The target is a ubiquitin-like domain-containing protein from Paramecium.

Target sequence: MIIYGAFDKKFSNNRINMKPFQVDISPNSTIEELKILITLQFTNLSLEEFDILNSQGIRQREISSVQGLYQERQDVIQIFVANSSNLNAACCNLI

Starting design, an antibody Fv with each chain numbered sequentially from its first residue: VH: EVQLVESGGGLVQPGGSLRLSCAASGYIDKNDVMNWVRQAPGKGLEWMGWIGIGNGNTIYADSVKGRFTFSLDTSKSTAYLQMNSLRAEDTAVYYCARGHILRGIEYWGQGTLVTVSS VL: DIQMTQSPSSLSASVGDRVTITCKASQNVRYYLAWYQQKPGKAPKALIYSASSLQSGVPYRFSGSGSGTDFTLTISSLQPEDFATYYCQQYRTTRYTFGQGTKVEIK

A model of the two together, with the target as the first chain:
Amino acid sequence: MIIYGAFDKKFSNNRINMKPFQVDISPNSTIEELKILITLQFTNLSLEEFDILNSQGIRQREISSVQGLYQERQDVIQIFVANSSNLNAACCNLI
Amino acid sequence: EVQLVESGGGLVQPGGSLRLSCAASGYIDKNDVMNWVRQAPGKGLEWMGWIGIGNGNTIYADSVKGRFTFSLDTSKSTAYLQMNSLRAEDTAVYYCARGHILRGIEYWGQGTLVTVSS
Amino acid sequence: DIQMTQSPSSLSASVGDRVTITCKASQNVRYYLAWYQQKPGKAPKALIYSASSLQSGVPYRFSGSGSGTDFTLTISSLQPEDFATYYCQQYRTTRYTFGQGTKVEIK
């Protein structure tokens, strides 16, 4: 499945060129695996620096399937890369 | 099916340069990385970094950053390791090693010996 | 960087013995852990990826277990061709790291 990515408007990291990108990934892959493939394209970006948002701006949990990014009303699968908030305690407790 | 063959090793003086080649055959996945790994005589494996097969992006270990450069020639299915400002502690067998970024290294070359000595 | 520490550094064993090698990561690497076998004068050979998945052609006497920070390679019945050095390696981060190796010698 092809996923289209962009950096969230508020994202900042002066060590990378924050251009739009694509990732080809298995539908059975996890969000963490998607993040690892993103670090292959942006090697100055570490896993703990960013979160994945769906097309509606909702943060995706690392253990979730990338199939959950699909939404029937959309022609493309879009994600956004956002600065990690060092995730609030509720997020970490839900794992 | 996938085979990796290193070449270009030999004897070189301190301060010298050498270029290693890693010729690949078989299927290539764009999400593979080609690692360079070295092993000093009687020592363990030391990761030196990788180059992304599909995009040419690189990560270097701190021990070699600034002195060594990875590159690809996709028309020849060959990865290169350019080594500059060589030191005695760079004496090792040098391996190229390839695998998908999500599954780790699957294929290793046979290695090529680099000896840095006066 | 994530440091990988193997135990023991070496061991002596007899053919038929059950051999266990451990690998500890300084940080959580989840399942992004591989094991390699290296015989003297030879290149390393991939044995296990994703902590517990056998590479193609690897005998079933090899098994891997663990997740997070603590990992184990087990050889259920040691064979003459298994006397080698074994390395663990994490690939969760873009900066890969190897363990220092465990040498398995004939008693």
């Amino acid at each position: 499945m092809i996923i289209y990515g962009a950096f969230d408007k508020k994202f900042s990291n002066n060590r990378i060129n924050m251009k739009p990108f694509q990732v080809d990934i298995s539908p059975n892959s996890t969000i963490e695996e998607l993040k690892i493939l993103i670090t292959l394209q942006f090697t100055n970006l570490s896993l703990e620096e960013f979160d994945i948002l769906n097309s509606q701006g909702i943060r995706q949990r690392e253990i979730s399937s990338v199939q959950g990014l699909y939404q029937e009303r959309q022609d493309v699968i879009q994600i956004f890369v956002a600065n990690s908030s060092n995730l609030n305690a509720a997020c970490c407790n839900l794992i | 099916e996938v085979q990796l063959v290193e070449s270009g090793g030999g004897l070189v003086q301190p301060g010298g340069s050498l270029r290693l080649s890693c010729a690949a055959s078989g299927y290539i996945d764009k999400n593979d990385v080609m690692n360079w790994v070295r092993q000093a005589p009687g020592k363990g494996l030391e990761w030196m970094g990788w180059i992304g097969i599909g995009n040419g992006n690189t990560i270097y270990a701190d021990s070699v950053k600034g002195r060594f450069t990875f590159s690809l020639d996709t028309s020849k299915s060959t990865a290169y390791l350019q080594m500059n400002s060589l030191r005695a502690e760079d004496t090792a067998v040098y391996y190229c090693a390839r695998g998908h970024i999500l599954r780790g290294i699957e294929y290793w070359g046979q290695g090529t010996l680099v000896t840095v000595s006066s | 960087d994530i440091q990988m520490t193997q135990s023991p550094s070496s061991l002596s064993a007899s053919v038929g013995d059950r051999v266990t090698i451990t690998c500890k990561a300084s940080q959580n690497v989840r399942y992004y852990l591989a094991w390699y076998q290296q015989k003297p004068g030879k290149a390393p050979k991939a044995l296990i990826y994703s902590a517990s998945s056998l590479q193609s052609g690897v005998p079933y006497r090899f098994s891997g277990s663990g997740s997070g920070t603590d990992f184990t390679l087990t050889i259920s019945s040691l064979q003459p061709e298994d006397f080698a050095t074994y390395y663990c390696q994490q690939y969760r981060t873009t900066r890969y790291t190897f363990g220092q190796g465990t040498k398995v010698e004939i008693k």

No experiment stands behind what follows: the structures and the effects of every substitution are computed, not measured.

The first mutant, compared with the starting design as the running best, combines H:p.Lys30Gln in CDR-H1 with H:p.Leu102Met in CDR-H3. It is far inferior by the score, and the running best is unchanged. In the parent, H:Lys30 forms a salt bridge with target Asp24, while H:Leu102 rests against target Glu33, Ile36 and Leu37. The mutant's placement is too uncertain for new contacts to be read. Glutamine carries no charge to pair with Asp24, which may contribute, but the two substitutions cannot be separated.

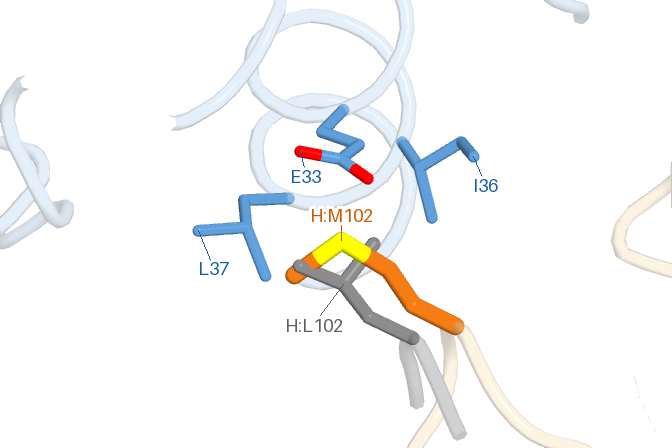
Close-up of H:p.Leu102Met, with the old side chain in gray, the new one in orange and target residues Glu33, Ile36 and Leu37 in blue. The close-ups each come from a single predicted structure, whose polar contacts are dashed; the text follows the consensus of the predictions, so the two can differ.

The next mutant carries L:p.Arg30Pro, in CDR-L1. It is about level with the running best by the score and is not carried forward. L:Arg30 lies along target Glu32 and forms a salt bridge with it; L:Pro30 keeps only a slight contact there. Losing a charge pair at so little predicted cost suggests that this one adds little, perhaps because L:Arg92 also forms a salt bridge with Glu32.

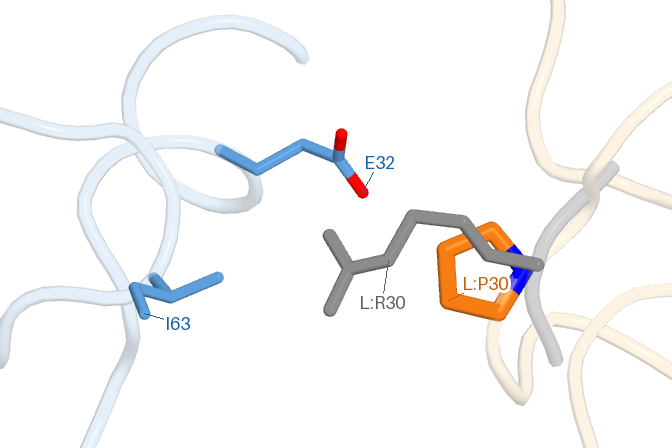
Close-up of L:p.Arg30Pro, with target residues Glu32 and Ile63 drawn.

H:p.Gly52Tyr places a large aromatic side chain in CDR-H2. The mutant is expected to be a weaker binder than the running best, which stays in place. Glycine at this position makes only marginal contact with target Leu40, whereas H:Tyr52 lies squarely against it. In the same model, H:Asn55 loses its side-chain hydrogen bond to the backbone of Leu40. The added bulk probably disturbs the neighbouring loop more than the new hydrophobic contact repays.

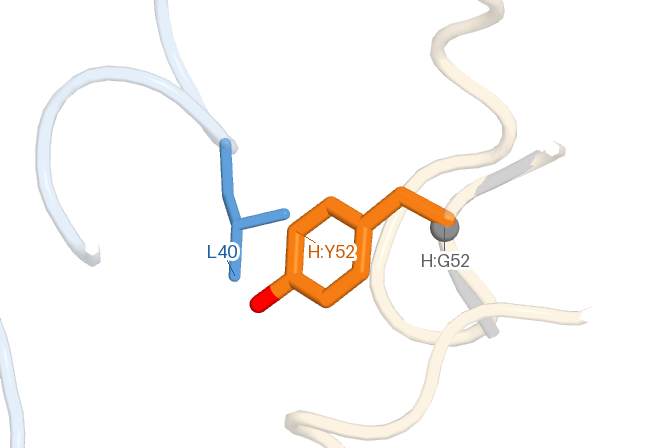
Close-up of H:p.Gly52Tyr, with target residue Leu40 drawn.

Also in CDR-H2, H:p.Asn57Ser shortens a polar side chain. By the score this mutant is inferior, and the running best does not change. The side chain of H:Asn57 hydrogen-bonds to the backbone of target Leu40 and Gln41; that of H:Ser57 retains the bond to Leu40 but not the one to Gln41. Serine is still polar, so its shorter reach is the likelier handicap.

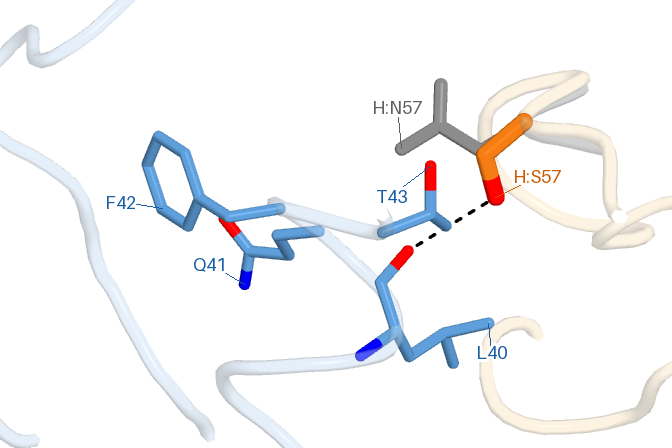
Close-up of H:p.Asn57Ser, with target residues Leu40, Gln41, Phe42 and Thr43 drawn.

In CDR-H3, H:p.Ile101Phe exchanges a branched aliphatic residue for an aromatic one. The mutant is predicted to bind less strongly than the running best and is set aside. H:Ile101 sits against target Ile36 and Leu40; H:Phe101 shifts to Glu33, Ile36 and Leu37. Elsewhere H:Asn31 gains a hydrogen bond to the backbone of Asp24, L:Arg92 reaches Leu47 and L:Thr94 reaches Thr39. Against these gains, H:Asn55 loses its bond to the Leu40 backbone, and H:Leu102 gives up Ile36 and Leu37. The larger ring appears to take space that H:Leu102 was using.

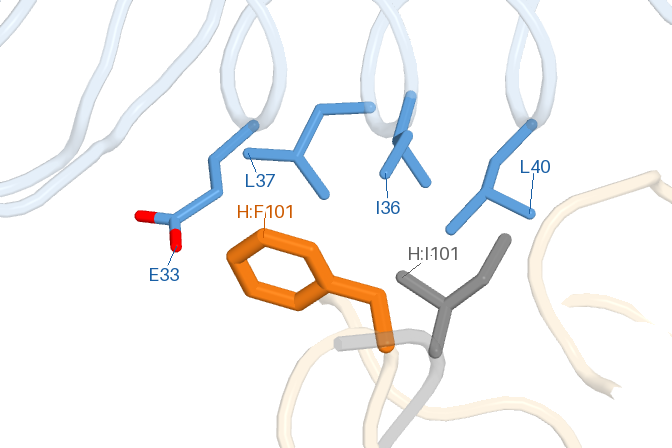
Close-up of H:p.Ile101Phe, with target residues Glu33, Ile36, Leu37 and Leu40 drawn.

L:p.Tyr32Trp enlarges an aromatic residue in CDR-L1. It makes essentially no difference by the score, and the running best is retained. L:Tyr32 hydrogen-bonds to target Glu32 and lies against Glu32 and Ile36. L:Trp32 keeps all of this and adds contact with Glu33, but the neighbouring L:Tyr31 loses its own hydrogen bond to Glu33. The gain and the loss plausibly offset each other.

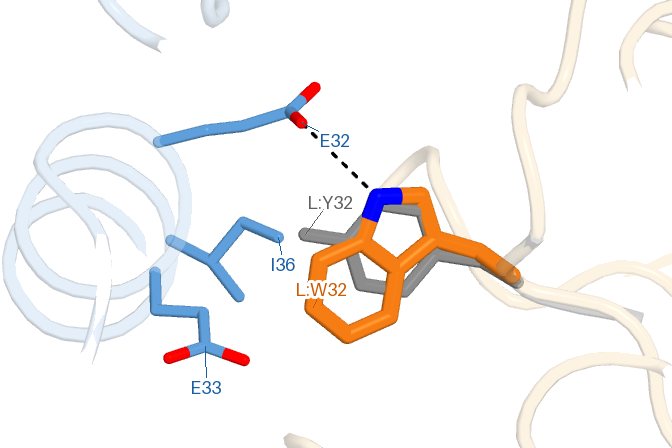
Close-up of L:p.Tyr32Trp, with target residues Glu32, Glu33 and Ile36 drawn.

Two loops change together in the mutant that joins H:p.Asn57His, in CDR-H2, to L:p.Arg30Asp, in CDR-L1. It is expected to be a much weaker binder than the running best, which stands. The parent residues are the asparagine bonded to the Leu40 and Gln41 backbone and the arginine paired with target Glu32. The model gives no reliable placement from which to read their replacements. Aspartate would set a negative charge near the negative Glu32, a likely source of repulsion, though the share due to histidine is unknown.

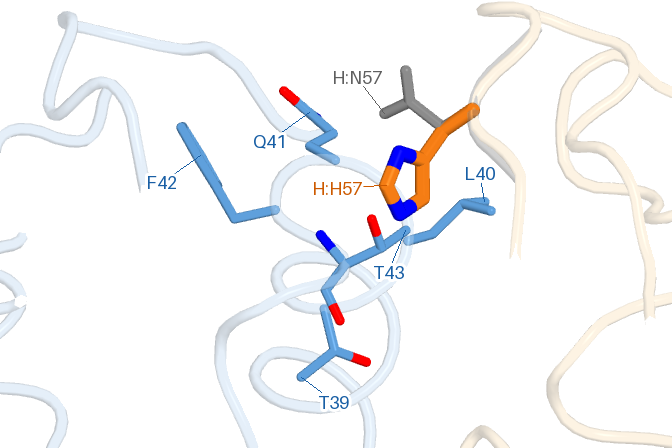
Close-up of H:p.Asn57His, with the mutant laid onto the earlier design's pose and target residues Thr39, Leu40, Gln41, Phe42 and Thr43 drawn.

H:p.Asn31Arg, in CDR-H1, introduces a long, positively charged side chain. The mutant is far inferior by the score, so the running best is kept. H:Asn31 is a compact residue resting against target Leu37. No dependable pose emerges for H:Arg31, and its contacts remain unknown. A bulky charged group is probably a poor match for a leucine surface.

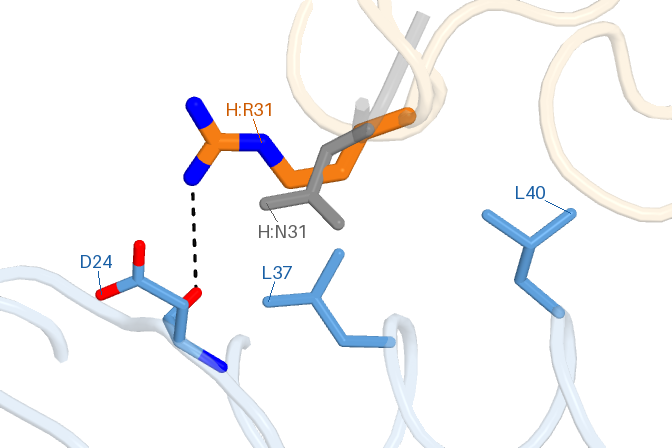
Close-up of H:p.Asn31Arg, with target residues Asp24, Leu37 and Leu40 drawn.

The following mutant pairs H:p.Gly52Thr in CDR-H2 with H:p.Leu102His in CDR-H3. Its predicted binding is much weaker, and the running best is unaffected. H:Gly52 only grazes target Leu40, but H:Leu102 covers Glu33, Ile36 and Leu37. Here too the modelled complex is too uncertain to show what the new residues do. Histidine is more polar than leucine and should suit Ile36 and Leu37 less well, yet the threonine may also do harm.

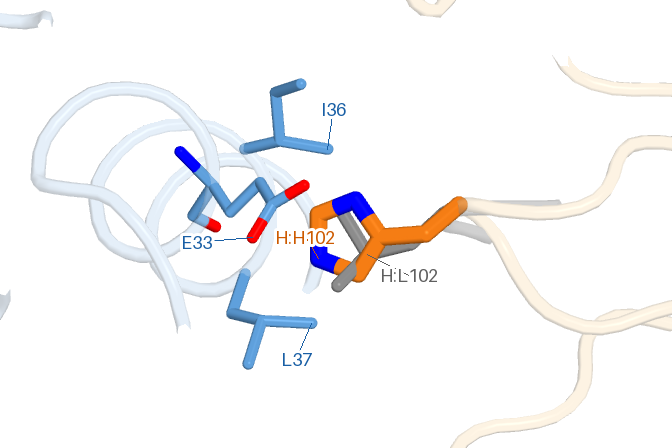
Close-up of H:p.Leu102His, with the mutant laid onto the earlier design's pose and target residues Glu33, Ile36 and Leu37 drawn.

H:p.Leu102Phe and L:p.Tyr32Asn alter CDR-H3 and CDR-L1 in one mutant. It is inferior to the running best by the score and goes no further. H:Phe102 touches the same target residues as leucine did: Glu33, Ile36 and Leu37. L:Asn32, by contrast, has no steady contact, where L:Tyr32 had a hydrogen bond to Glu32 and lay against Glu32 and Ile36. L:Arg92 gains Leu47, while H:Ile101 loses Leu40 and L:Tyr31 loses its hydrogen bond to Glu33. The small, polar asparagine seems unable to replace an aromatic ring, but the phenylalanine may share the blame.

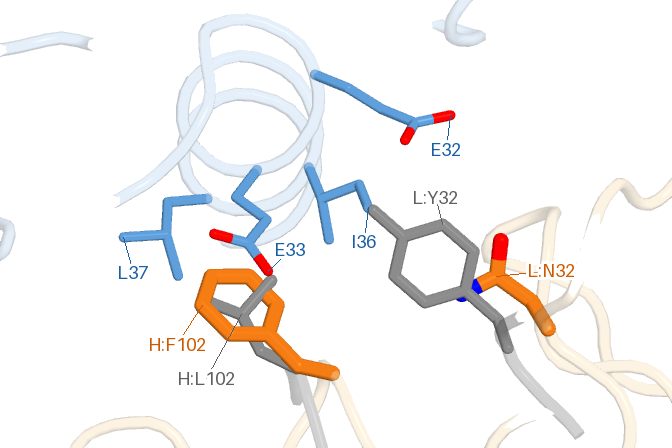
Close-up of H:p.Leu102Phe and L:p.Tyr32Asn, with target residues Glu32, Glu33, Ile36 and Leu37 drawn.

Another double mutant combines H:p.Leu102Ser, in CDR-H3, with L:p.Arg92Glu, in CDR-L3. It is expected to be a far weaker binder, and the running best holds. The parent has H:Leu102 against Glu33, Ile36 and Leu37, and L:Arg92 in a salt bridge with target Glu32. The mutant's own contacts cannot be trusted. Serine offers little hydrophobic surface and glutamate reverses the charge facing Glu32, so either could plausibly hurt; their effects are not resolved.

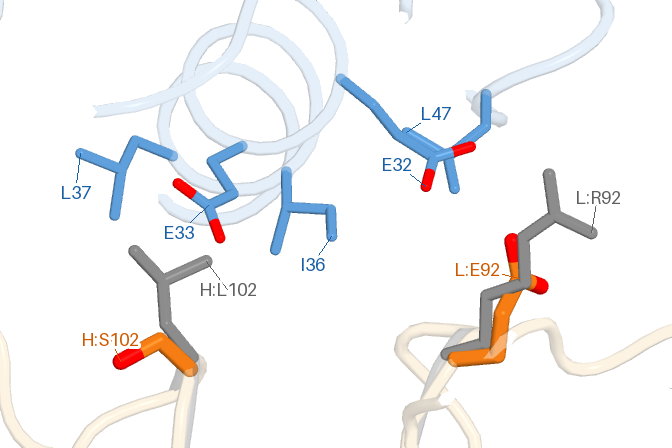
Close-up of L:p.Arg92Glu and H:p.Leu102Ser, with the mutant laid onto the earlier design's pose and target residues Glu32, Glu33, Ile36, Leu37 and Leu47 drawn.

H:p.Asn57Gly removes the side chain at this CDR-H2 position altogether. By the score the mutant is inferior, leaving the running best as it was. Both hydrogen bonds from H:Asn57 to the backbone of target Leu40 and Gln41 disappear, and H:Gly57 has only a faint contact with Thr43. With no side chain, glycine has nothing to replace those bonds, which probably explains the loss.

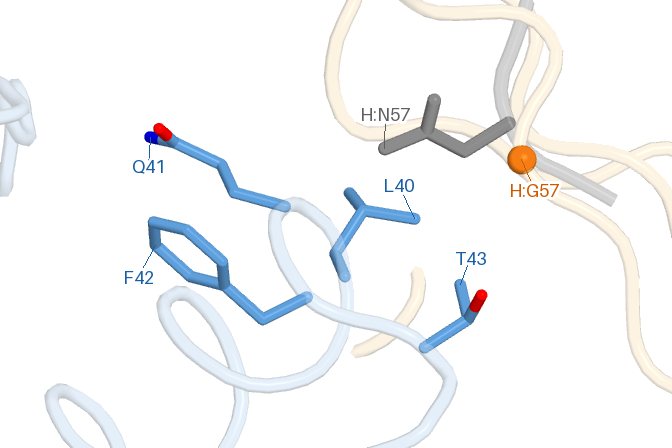
Close-up of H:p.Asn57Gly, with target residues Leu40, Gln41, Phe42 and Thr43 drawn.

H:p.Ile101Met puts a longer, unbranched hydrophobic side chain in CDR-H3. The mutant is superior by the score and becomes the running best. H:Ile101 meets target Ile36 and Leu40; H:Met101 keeps both and adds Leu37. H:Asn31 also gains a hydrogen bond to the backbone of Asp24. Methionine's flexible reach probably extends the hydrophobic contact without the bulk of an aromatic ring.

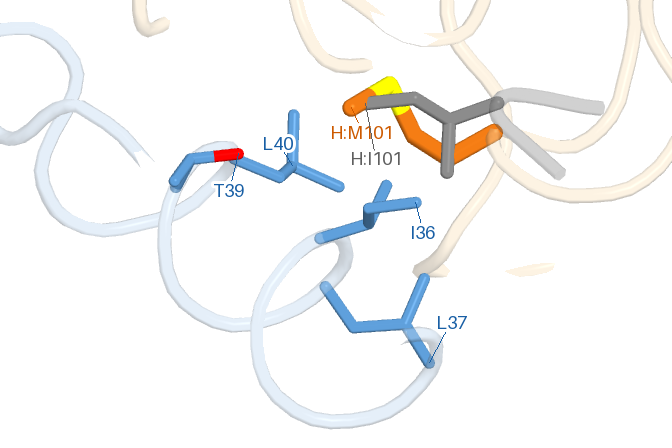
Close-up of H:p.Ile101Met, with target residues Ile36, Leu37, Thr39 and Leu40 drawn.

On this new background, L:p.Tyr32Phe removes a single hydroxyl group in CDR-L1. The mutant is expected to be a stronger binder and replaces its parent as the running best. L:Tyr32 hydrogen-bonds to target Glu32 and lies against Glu33 and Ile36. L:Phe32 gives up the hydrogen bond but lies against all three residues. Nearby, L:Tyr31 now rests against Glu33, and H:Asn57 touches Thr43. The ring evidently matters more in the model than the hydroxyl, perhaps because the less polar side chain suits Ile36 better.

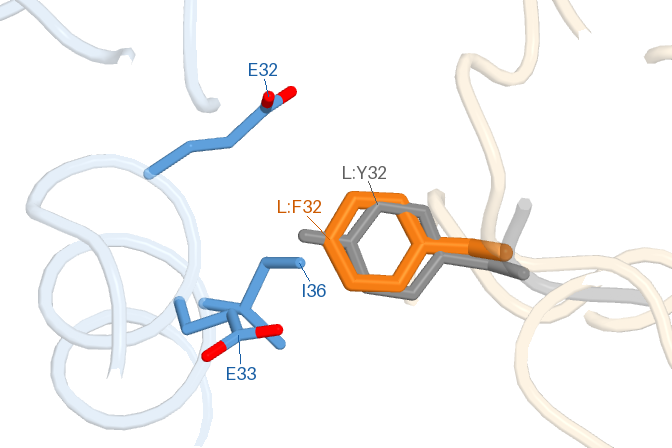
Close-up of L:p.Tyr32Phe, with target residues Glu32, Glu33 and Ile36 drawn.

H:p.Asn57Gln lengthens the CDR-H2 side chain while keeping its amide group. It is far inferior by the score, and the running best remains. H:Asn57 bonds to the backbone of Leu40 and Gln41 and lies against Thr43; H:Gln57 has only weak contact with these three target residues and forms neither hydrogen bond. Since the chemical group is the same, the extra length is the probable problem.

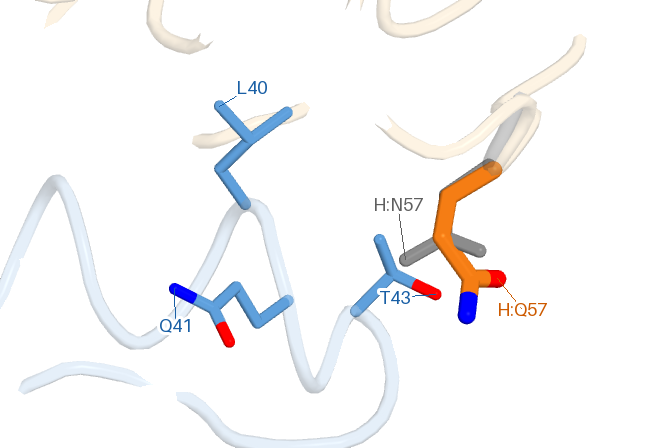
Close-up of H:p.Asn57Gln, with target residues Leu40, Gln41 and Thr43 drawn.

H:p.Gly52Arg and H:p.Asn55Leu together change two more positions in CDR-H2. The predicted outcome is a much weaker binder, and the running best is not displaced. H:Gly52 has slight contact with target Leu40, and the side chain of H:Asn55 hydrogen-bonds to that residue's backbone. No firm pose is available for the mutant. Leucine cannot form such a side-chain bond and arginine adds considerable bulk, so both are plausible causes, without a way to divide them.

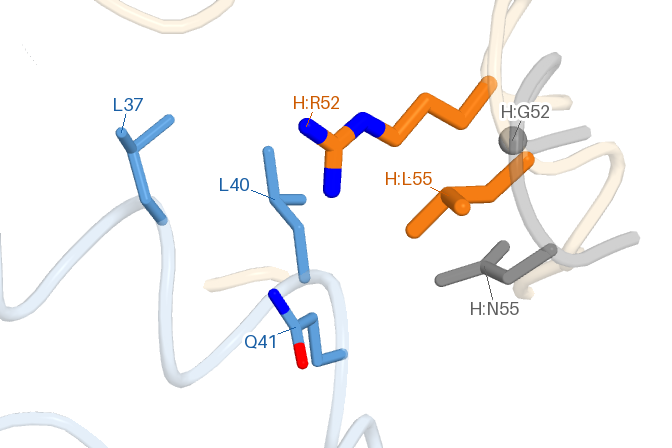
Close-up of H:p.Asn55Leu and H:p.Gly52Arg, with target residues Leu37, Leu40 and Gln41 drawn.

A further mutant alters the light chain twice, with L:p.Arg30Trp in CDR-L1 and L:p.Thr94Gln in CDR-L3. It is superior by the score and is carried forward as the running best. L:Arg30 has its salt bridge with target Glu32; L:Trp30 loses that but spreads over Glu32, Glu62 and Ile63. L:Thr94 hardly meets Thr39, whereas the side chain of L:Gln94 hydrogen-bonds to the backbone of Thr39 and Thr43 and lies against both. L:Arg92 gains contact with Leu47, and H:Met101 loses Leu37. Broader aromatic contact and new polar bonds may both help, but neither substitution is tested alone.

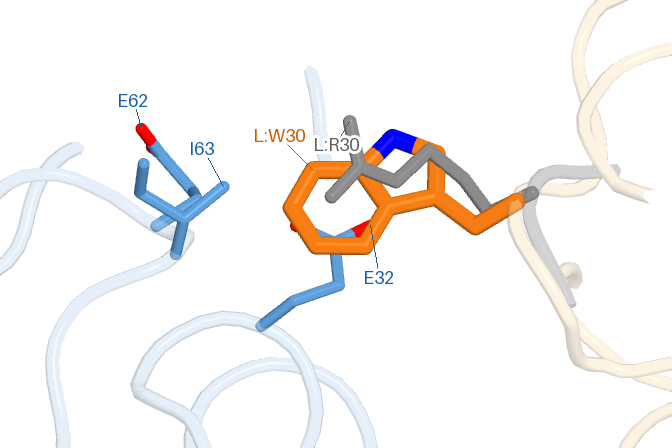
Close-up of L:p.Arg30Trp, with target residues Glu32, Glu62 and Ile63 drawn.

This mutant is the overall best, far superior to the starting design by the score. It carries H:p.Ile101Met, L:p.Arg30Trp, L:p.Tyr32Phe and L:p.Thr94Gln.

Best design: VH: EVQLVESGGGLVQPGGSLRLSCAASGYIDKNDVMNWVRQAPGKGLEWMGWIGIGNGNTIYADSVKGRFTFSLDTSKSTAYLQMNSLRAEDTAVYYCARGHMLRGIEYWGQGTLVTVSS VL: DIQMTQSPSSLSASVGDRVTITCKASQNVWYFLAWYQQKPGKAPKALIYSASSLQSGVPYRFSGSGSGTDFTLTISSLQPEDFATYYCQQYRTQRYTFGQGTKVEIK

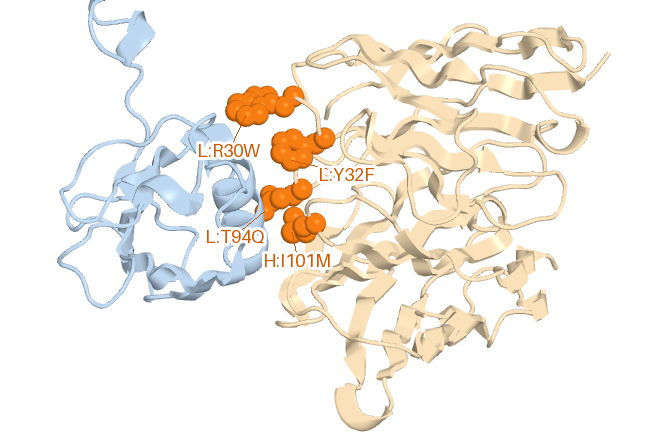
The whole complex of the best design, with the target in pale blue, the binder in pale orange and the side chains that differ from the start shown as orange spheres.

Taken together, the predictions favor a binder that matches a mixed surface: hydrophobic Ile36, Leu37 and Leu40, acidic Glu32 and Glu33, and accessible backbone around Leu40 to Thr43. At H:101 they favor a flexible hydrophobic side chain, with methionine ahead of isoleucine and phenylalanine behind both. At H:102 leucine is the safest choice, although methionine, histidine, phenylalanine and serine all appear only alongside other substitutions.

H:57 calls for asparagine: serine and glycine lose bonds to the target backbone, and so does the longer glutamine. Histidine also fares badly there, but in a double mutant. H:Asn55 merits keeping for its bond to Leu40, with the same reservation about its leucine replacement. H:52 is best left as glycine; tyrosine alone is unfavorable, and threonine and arginine occur only in poor double mutants. H:31 favors compact asparagine over arginine.

On the light chain, position 32 wants an aromatic ring, preferably phenylalanine. Position 30 tolerates the loss of arginine's charge, and tryptophan there looks promising in combination with glutamine at position 94. Facing Glu32, acidic residues at L:30 and L:92 are best avoided, though each is tested only with a second substitution. H:Trp50, H:Ile59 and L:Tyr31 also contact the target in the best design, but they are never varied, so their tolerance to change remains open.